# Changing a nanobody against a putative pterin-4-alpha-carbinolamine dehydratase

The binder covered a patch of helix, loop and strand, with both charged and hydrophobic side chains, on a putative pterin-4-alpha-carbinolamine dehydratase from Zhouia amylolytica. All structures and outcomes here were computed, not measured.

Target: MSILSEDLIKIKLQELEYWDYIDGALHTSLDFKSFRDAFAMMTRIAFEAEAQNHHPDWSNVYNNLSIKLFTHDAGGVTEKDIKMATSIENIIKGE

Starting nanobody: QVQLQESGGGLVQAGGSLRLSCAKSGRNVRIRAMGWFRQAPGKEREFVAAIRMHLGGTNYADSVKGRFTILRDKGMNTAYLQMNSLEPEDTAVYYCAAVNYVGTSIEDADFWGQGTQVTVSS

Here is the predicted structure of the unmutated complex.
Amino acid sequence: MSILSEDLIKIKLQELEYWDYIDGALHTSLDFKSFRDAFAMMTRIAFEAEAQNHHPDWSNVYNNLSIKLFTHDAGGVTEKDIKMATSIENIIKGE
Amino acid sequence: QVQLQESGGGLVQAGGSLRLSCAKSGRNVRIRAMGWFRQAPGKEREFVAAIRMHLGGTNYADSVKGRFTILRDKGMNTAYLQMNSLEPEDTAVYYCAAVNYVGTSIEDADFWGQGTQVTVSS
Repeated sequence: MSILSEDLIKIKLQELEYWDYIDGALHTSLDFKSFRDAFAMMTRIAFEAEAQNHHPDWSNVYNNLSIKLFTHDAGGVTEKDIKMATSIENIIKGE
Repeated sequence: QVQLQESGGGLVQAGGSLRLSCAKSGRNVRIRAMGWFRQAPGKEREFVAAIRMHLGGTNYADSVKGRFTILRDKGMNTAYLQMNSLEPEDTAVYYCAAVNYVGTSIEDADFWGQGTQVTVSS
């Protein structure tokens, strides 16, 4: 499991609408019309995280869901983080 | 408290050009897409163009492809519609729309401007 260089991360994020590289991690902040919608989205992401065995560092306040992706064992962003970010993008887009 | 303000509308002769602007103000929320719709008298509002604010992907109605260009200024939360080769059929009130919420399409955007009149004379 290899840490990705900043340049490679930025290239991979050019394909992702929702994600930024900030302070050594992938970040997104998602707003929903309601808490119900935010929690439903968290539930869908939770099933995907369990399937990939790779879990986000996230927080939810009312209609906002903030997600941070980082590979602790590697000490940086890895392909696992990019894969999870891509999966979350697909869930958001309804794919 | 998100507000969208259109500007740049007016009267122009057929074949002419106009540039519309839409600026976001109010609450500091992340705008994920902006777009333009138009409505002629007695007709339903129709999609014109949209742009994804982060990556810049664009989408156009068939009736305006090649003549209109949507642009953005990501840092200023502003979208522009460059309208070239205008025809009388382009006469309409043009509305700006913006998307923040996940799961919201540009056609059902929660934020809309008040509209700006574009009139193309023959």

Numbering is sequential along each chain, not by an antibody scheme. Each step changed the nanobody's working design, the best version up to that point.

## Step 1: Arg32→Thr, Val102→Asn

Arg32 in CDR1 lay against target Tyr18 and hydrogen-bonded to the target's Ser29 backbone. Val102 in CDR3 nestled against target Leu30, Phe32 and Ile92, pairing backbones with Asp31. The variant ranked far worse, with no reliable pose. Polar asparagine probably suited that hydrophobic cluster poorly, though either change could have been responsible.

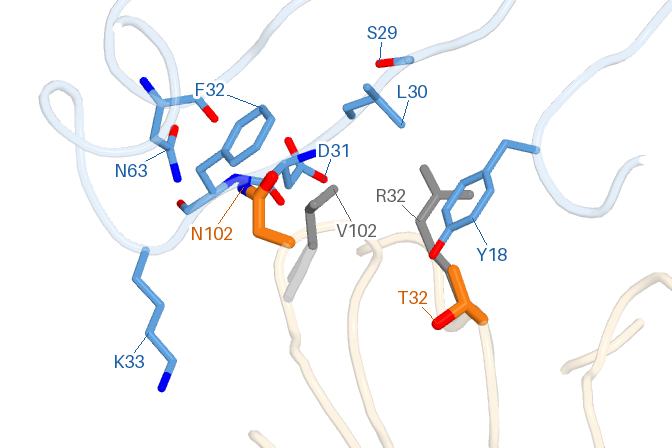
Val102→Asn and Arg32→Thr overlaid on the earlier pose near target Tyr18, Leu30 and Phe32, with old side chains gray, new ones orange and target residues blue. Dashes in these pictures mark polar contacts in a single prediction; a bond that most other predictions lack is treated as absent in the text.

## Step 2: Asn100→His, Tyr101→Glu, Asp110→Thr

In CDR3, Asn100 hydrogen-bonded to target Asp31, Tyr101 covered target Asp31, Phe32 and Lys33, and Asp110 salt-bridged that lysine. The modelled interface deteriorated sharply. His100 kept contact without the hydrogen bond, Glu101 left target Asp31, and the salt bridge vanished. Losing several contacts together may explain the drop.

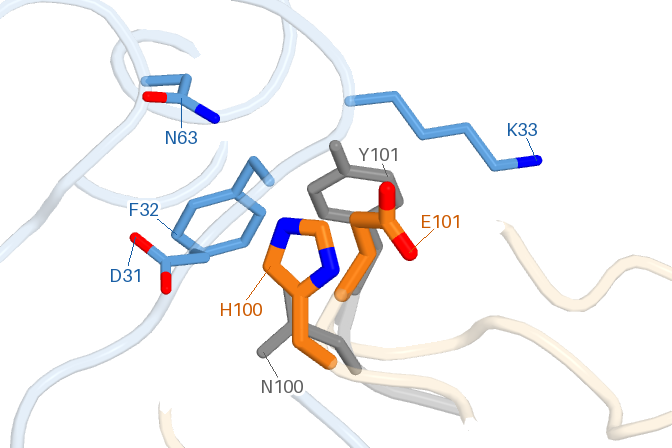
Tyr101→Glu and Asn100→His beside target Asp31, Phe32 and Lys33.

## Step 3: Leu55→Met, Thr104→Trp

Leu55 in CDR2 rested along the target from Gln14 to Glu17, while Thr104 in CDR3 grazed target Lys33. This pair ranked much worse. Trp104 gained packing against the lysine, but Met55 only skimmed its site and binder His54 lost its backbone hydrogen bond to target Glu17, suggesting a loosened CDR2.

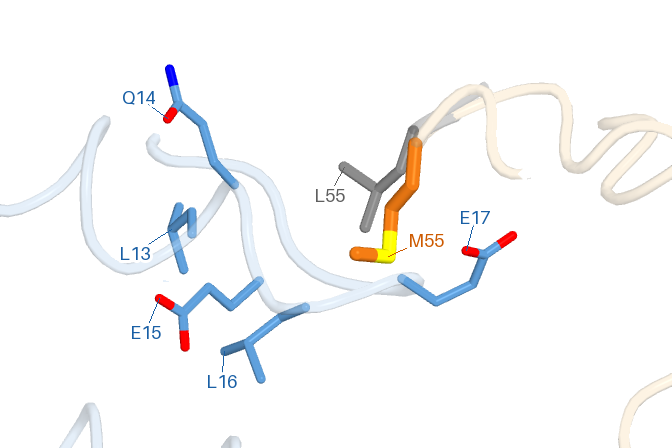
Leu55→Met along target Leu13 to Glu17.

## Step 4: His54→Val, Asn100→Phe

His54 both touched and hydrogen-bonded to target Glu17; Asn100 bonded to target Asp31. A large deterioration followed. Val54 hardly reached the target, and Phe100 met Asp31 with no hydrogen bond. Nonpolar side chains were plausibly poor partners for these acids.

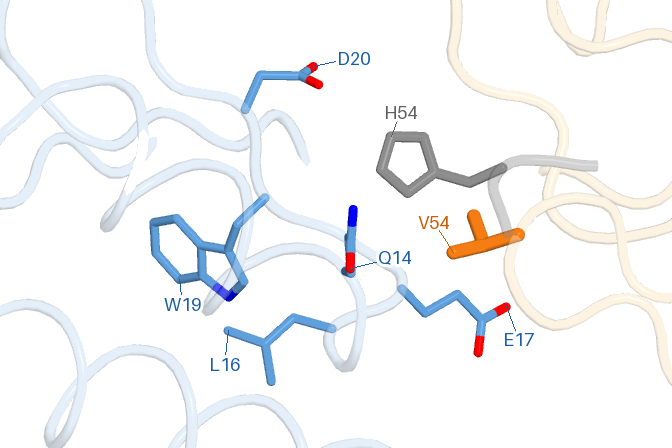
His54→Val near target Leu16, Glu17 and Trp19.

## Step 5: His54→Phe, Leu55→Gly

These CDR2 neighbours held the target's Gln14 to Glu17 stretch. The design ranked worse. Its pose shifted, bringing both new residues to target Asp20, which lost its salt bridge with binder Arg30. The new contacts apparently did not repay the old ones.

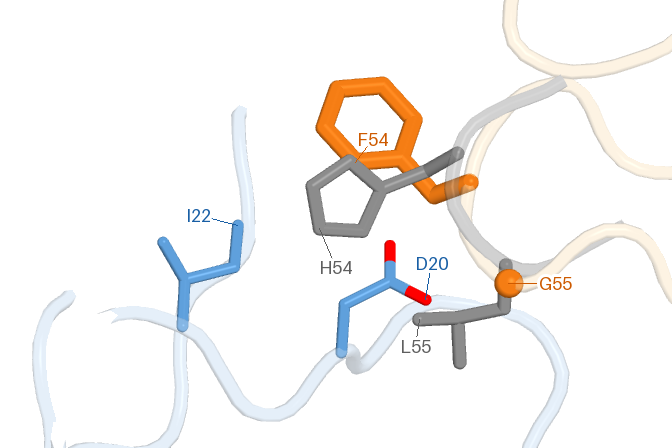
His54→Phe and Leu55→Gly near target Asp20 and Ile22, with the old binder overlaid on the new pose.

## Step 6: Arg32→Pro, Arg52→Val, Asp110→Asn

Arg32 contacted target Tyr18 and Ser29, while Arg52 in CDR2 and Asp110 formed salt bridges with target Glu17 and Lys33, respectively. The modelled interface deteriorated. The binder moved, and no replacement held a steady contact. Removing two arginines from an acidic surface probably contributed.

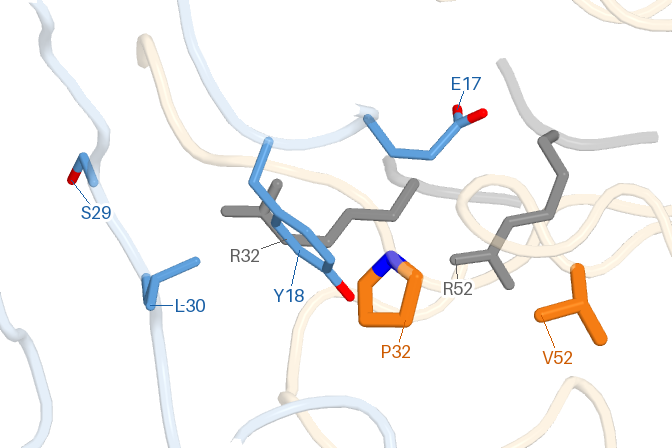
Arg32→Pro and Arg52→Val near target Glu17, Tyr18 and Ser29.

## Step 7: Tyr101→Met, Thr104→Val

Tyr101 spanned target Asp31 to Lys33, and Thr104 brushed Lys33. The ranking fell steeply. Met101 lost target Phe32, Val104 had no lasting contact, and binder His54 let go of target Glu17. The disturbance reached well beyond CDR3, so local chemistry was probably only part of the cause.

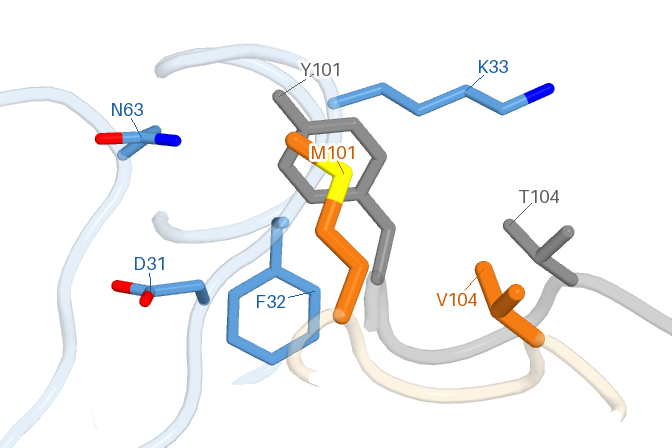
Tyr101→Met and Thr104→Val beside target Asp31 to Lys33.

## Step 8: Arg30→Asn, Val102→His

Arg30 in CDR1 salt-bridged target Asp20, and Val102 sat in the target's hydrophobic cluster. The result ranked far worse, and no dependable pose emerged. Losing the charge or crowding the cluster with a polar ring could each explain it.

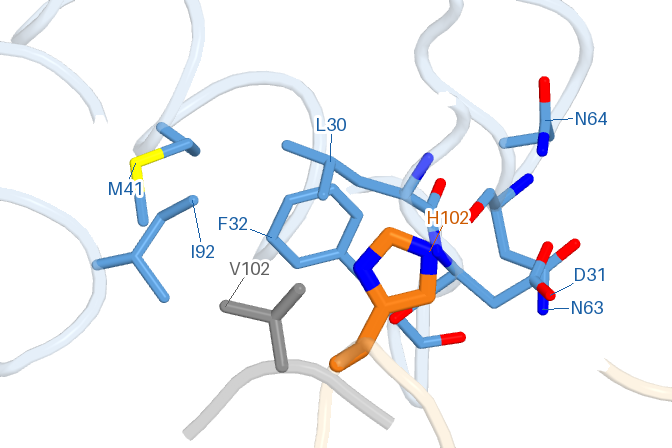
Val102→His overlaid on the earlier pose among target Leu30, Phe32 and Ile92.

## Step 9: Met53→Val, Leu55→Trp, Thr104→Gly

Met53 in CDR2 and Thr104 only grazed target Glu17 and Lys33, respectively, whereas Leu55 lay along target Gln14 to Glu17. This combination ranked worse. Trp55 made only glancing contact and binder His54 lost its hydrogen bond, perhaps because the large ring fitted poorly.

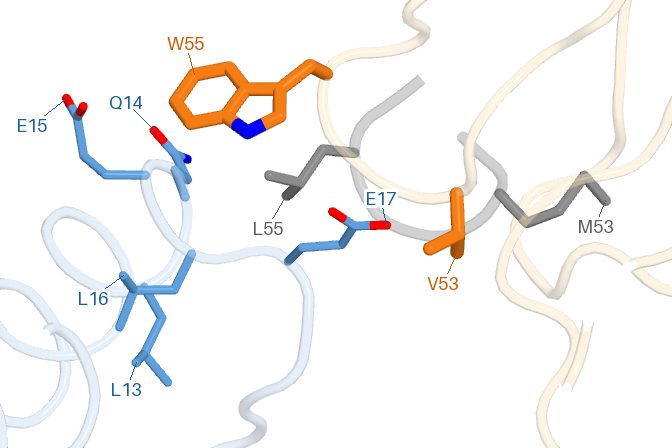
Leu55→Trp and Met53→Val near target Gln14 to Glu17.

## Step 10: His54→Phe, Asn100→Glu

His54 and Asn100 hydrogen-bonded to target Glu17 and Asp31, respectively. The modelled interface deteriorated greatly, leaving no trustworthy pose. Glutamate may have been repelled by target Asp31, although its effect was not isolated.

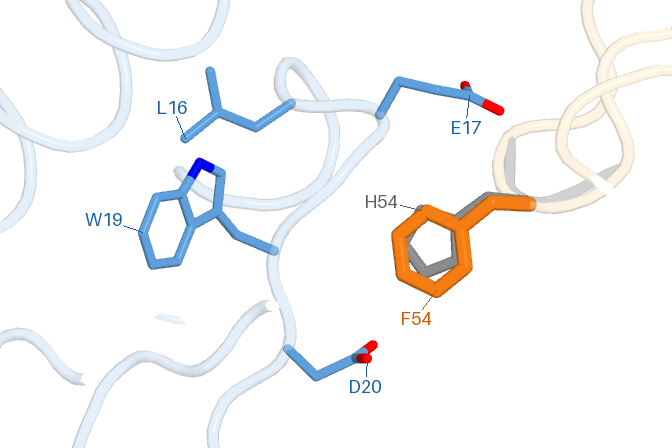
His54→Phe overlaid on the earlier pose near target Glu17 and Trp19.

## Step 11: Tyr101→Trp, Thr104→Asp, Asp110→Ile

All three original residues met target Lys33, by packing, light contact and a salt bridge, respectively. The variant ranked much worse. Its placement was too uncertain for contacts to explain why.

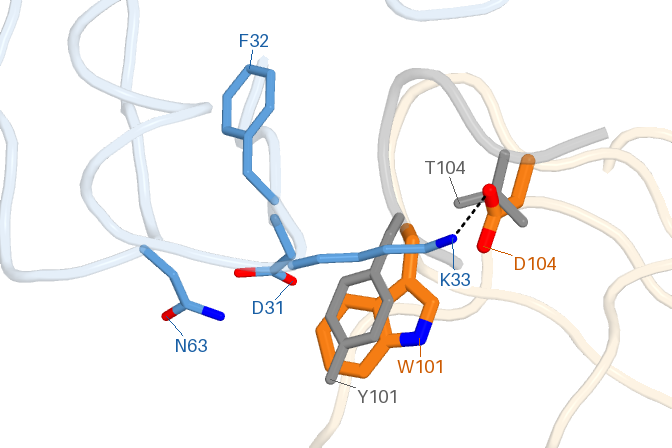
Tyr101→Trp and Thr104→Asp near target Phe32 and Lys33.

## Step 12: His54→Phe, Tyr101→Arg

His54 held target Glu17, and Tyr101 covered target Asp31 to Lys33. The outcome was a far worse ranking. Phe54 moved to target Asp20, Arg101 only skimmed its site, and binder Arg32 traded its bond to target Ser29 for a salt bridge with Glu17. Weakening two loops at once was a likely cause.

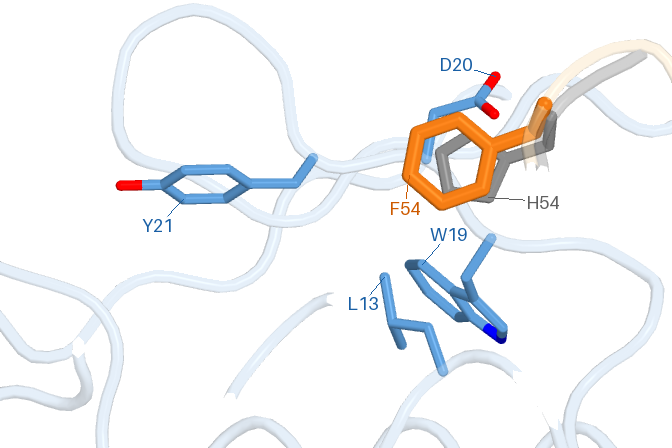
His54→Phe near target Trp19 and Asp20, with the old binder overlaid on the new pose.

## Step 13: Arg30→Lys, Asp110→Glu

Arg30 and Asp110 formed salt bridges with target Asp20 and Lys33, respectively. The modelled interface improved, and this became the working design. Lys30 kept its bridge, while Glu110 made no steady contact, so the bridge to target Lys33 looked dispensable. The contacts did not explain the gain.

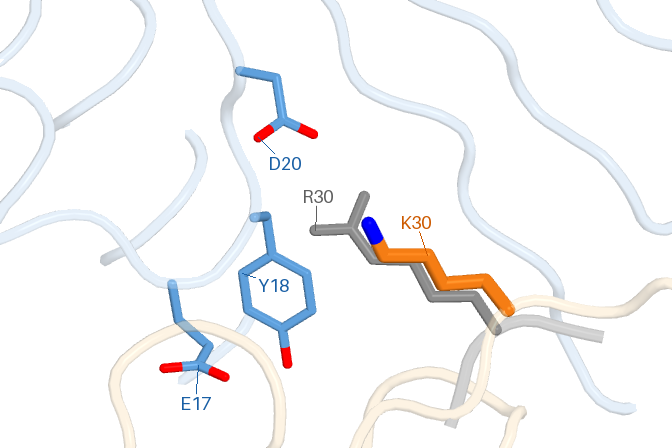
Arg30→Lys near target Tyr18 and Asp20.

## Step 14: Leu55→Gln, Asn100→Tyr

Leu55 lay along target Gln14 to Glu17, now with a backbone hydrogen bond to Glu17, and Asn100 bonded to target Asp31. Against the new working design, this ranked far worse. Tyr100 kept a bond to the aspartate, but Gln55 touched only target Glu17, and binder Arg32 and His54 lost their earlier hydrogen bonds. Reduced CDR2 contact may have contributed.

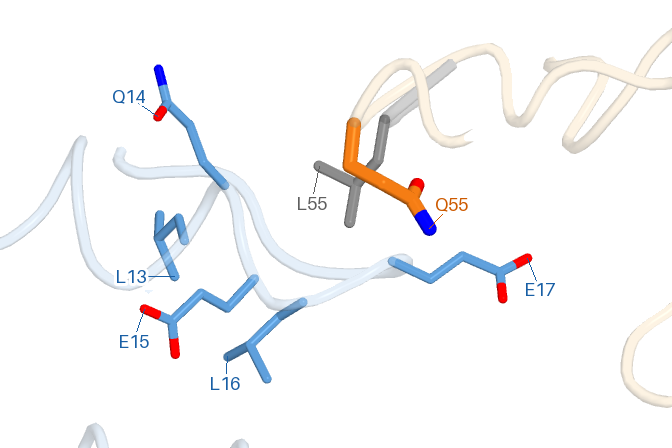
Leu55→Gln beside target Gln14 to Glu17.

## Step 15: His54→Ser, Leu55→His, Ser105→Gly

His54 bonded to target Glu17 and the Trp19 backbone, Leu55 covered target Gln14 to Glu17, and Ser105 in CDR3 had no steady partner. The modelled interface deteriorated markedly. Ser54 and His55 both found hydrogen bonds to the target backbone, while Gly105 stayed free. Losing the ring at position 54 possibly outweighed those bonds.

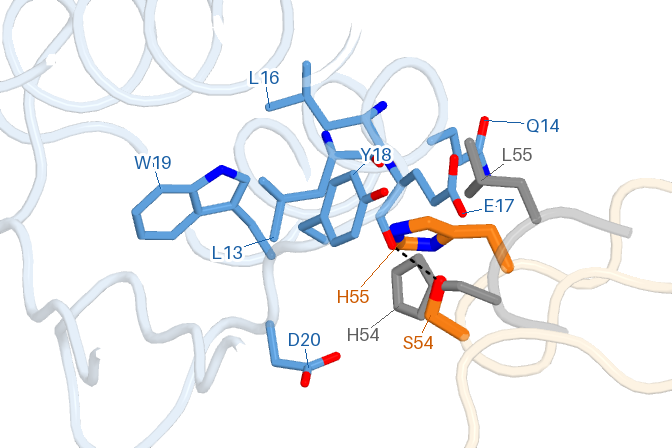
Leu55→His and His54→Ser near target Leu13, Glu17 and Trp19.

## Step 16: Arg32→Asn, Val102→His

Arg32 met target Tyr18 and Ser29; Val102 met target Leu30, Phe32 and Ile92. The pair ranked far worse, without a credible pose. That had happened with every replacement of Val102, suggesting a need for a small hydrophobic residue, though a CDR1 arginine was also removed each time.

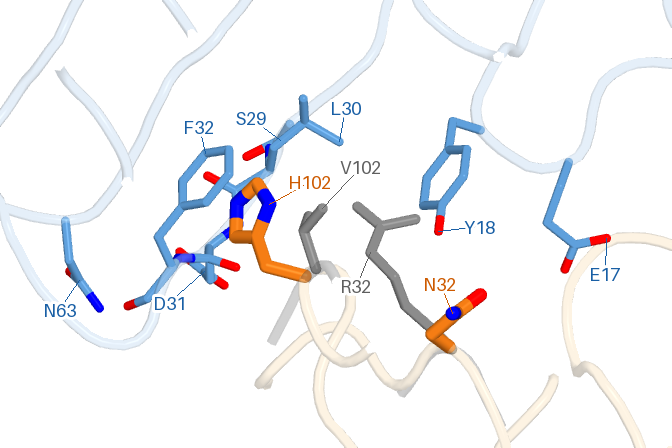
Val102→His and Arg32→Asn overlaid on the earlier pose near target Tyr18, Leu30 and Phe32.

## Step 17: Leu55→His, Tyr101→Arg, Ser105→Gly

Leu55 covered target Gln14 to Glu17, Tyr101 covered target Asp31 to Lys33, and Ser105 had no steady contact. This variant ranked better and became the working design. His55 touched only target Gln14, Arg101 only target Phe32, and Gly105 remained free.

The pose shifted, however, and CDR1 gained contacts: Arg27 salt-bridged target Asp31, Asn28 bonded to target Ser29, and Lys30 lay against target Tyr18. These probably outweighed the losses. All three changes had appeared in step 12 or 15 alongside a replacement of His54, so keeping that histidine may have mattered.

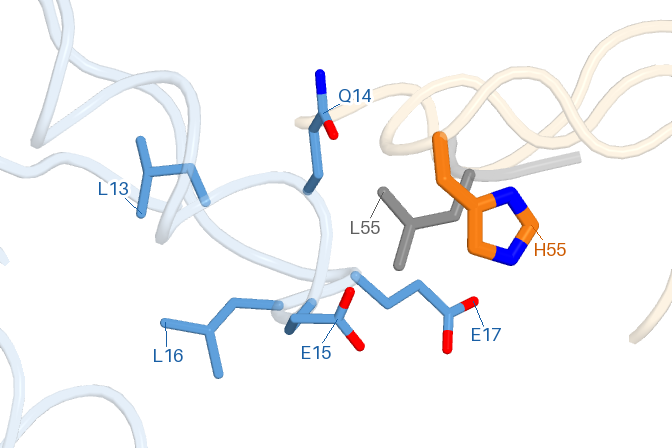
Leu55→His near target Gln14 to Glu17.

## Step 18: Lys30→Trp, His54→Gln

Lys30 touched target Tyr18, salt-bridged Asp20 and paired backbones with Ser29. His54 rested on target Leu16 and Glu17. The ranking dropped heavily, and no reliable pose remained. Tryptophan could not supply the salt bridge, but losing the histidine may also have counted.

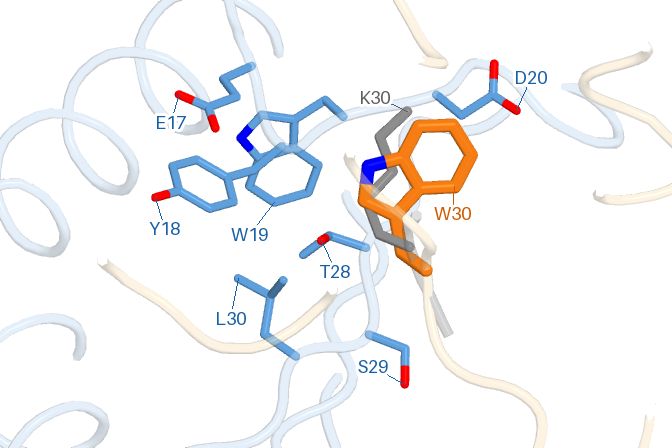
Lys30→Trp near target Tyr18, Asp20 and Ser29.

## What this target wants from a binder

The best design came from step 17, carrying Arg30→Lys, Leu55→His, Tyr101→Arg, Ser105→Gly and Asp110→Glu. It ranked far better than the start, with a confidently predicted interface.

Final nanobody: QVQLQESGGGLVQAGGSLRLSCAKSGRNVKIRAMGWFRQAPGKEREFVAAIRMHHGGTNYADSVKGRFTILRDKGMNTAYLQMNSLEPEDTAVYYCAAVNRVGTGIEDAEFWGQGTQVTVSS

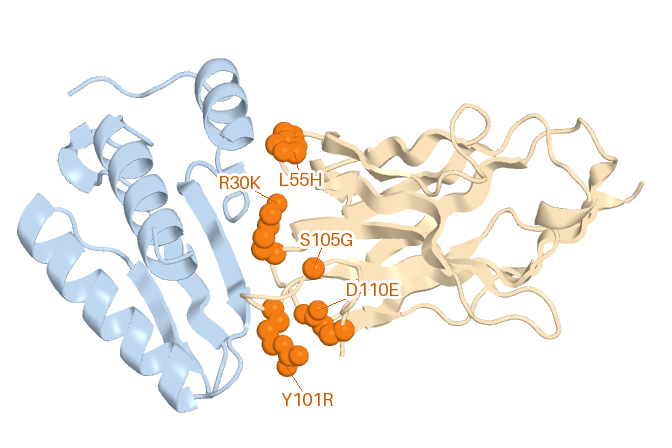
The final complex, with the target pale blue, the binder pale orange and side chains that differ from the start as orange spheres.

No change was tested alone, so these preferences are inferences. The predictions favored positive side chains facing the target's acids: binder Arg27 at Asp31, Arg32 at Glu17, and Lys30 and framework Lys74 at Asp20. They also favored compact, hydrophobic Val102 against target Leu30, Phe32 and Ile92, with its backbone paired to Asp31. Small, polar Asn100 bonded to the target backbone nearby, and the ring of binder His54 rested on target Leu16 and Glu17.

Binder positions 55 and 101 accepted histidine and arginine in one combination, and the salt bridge to target Lys33 was expendable. The predictions argued against polar residues at binder position 102, removing the positive charge at 30 or 32, and replacing His54 or Asn100.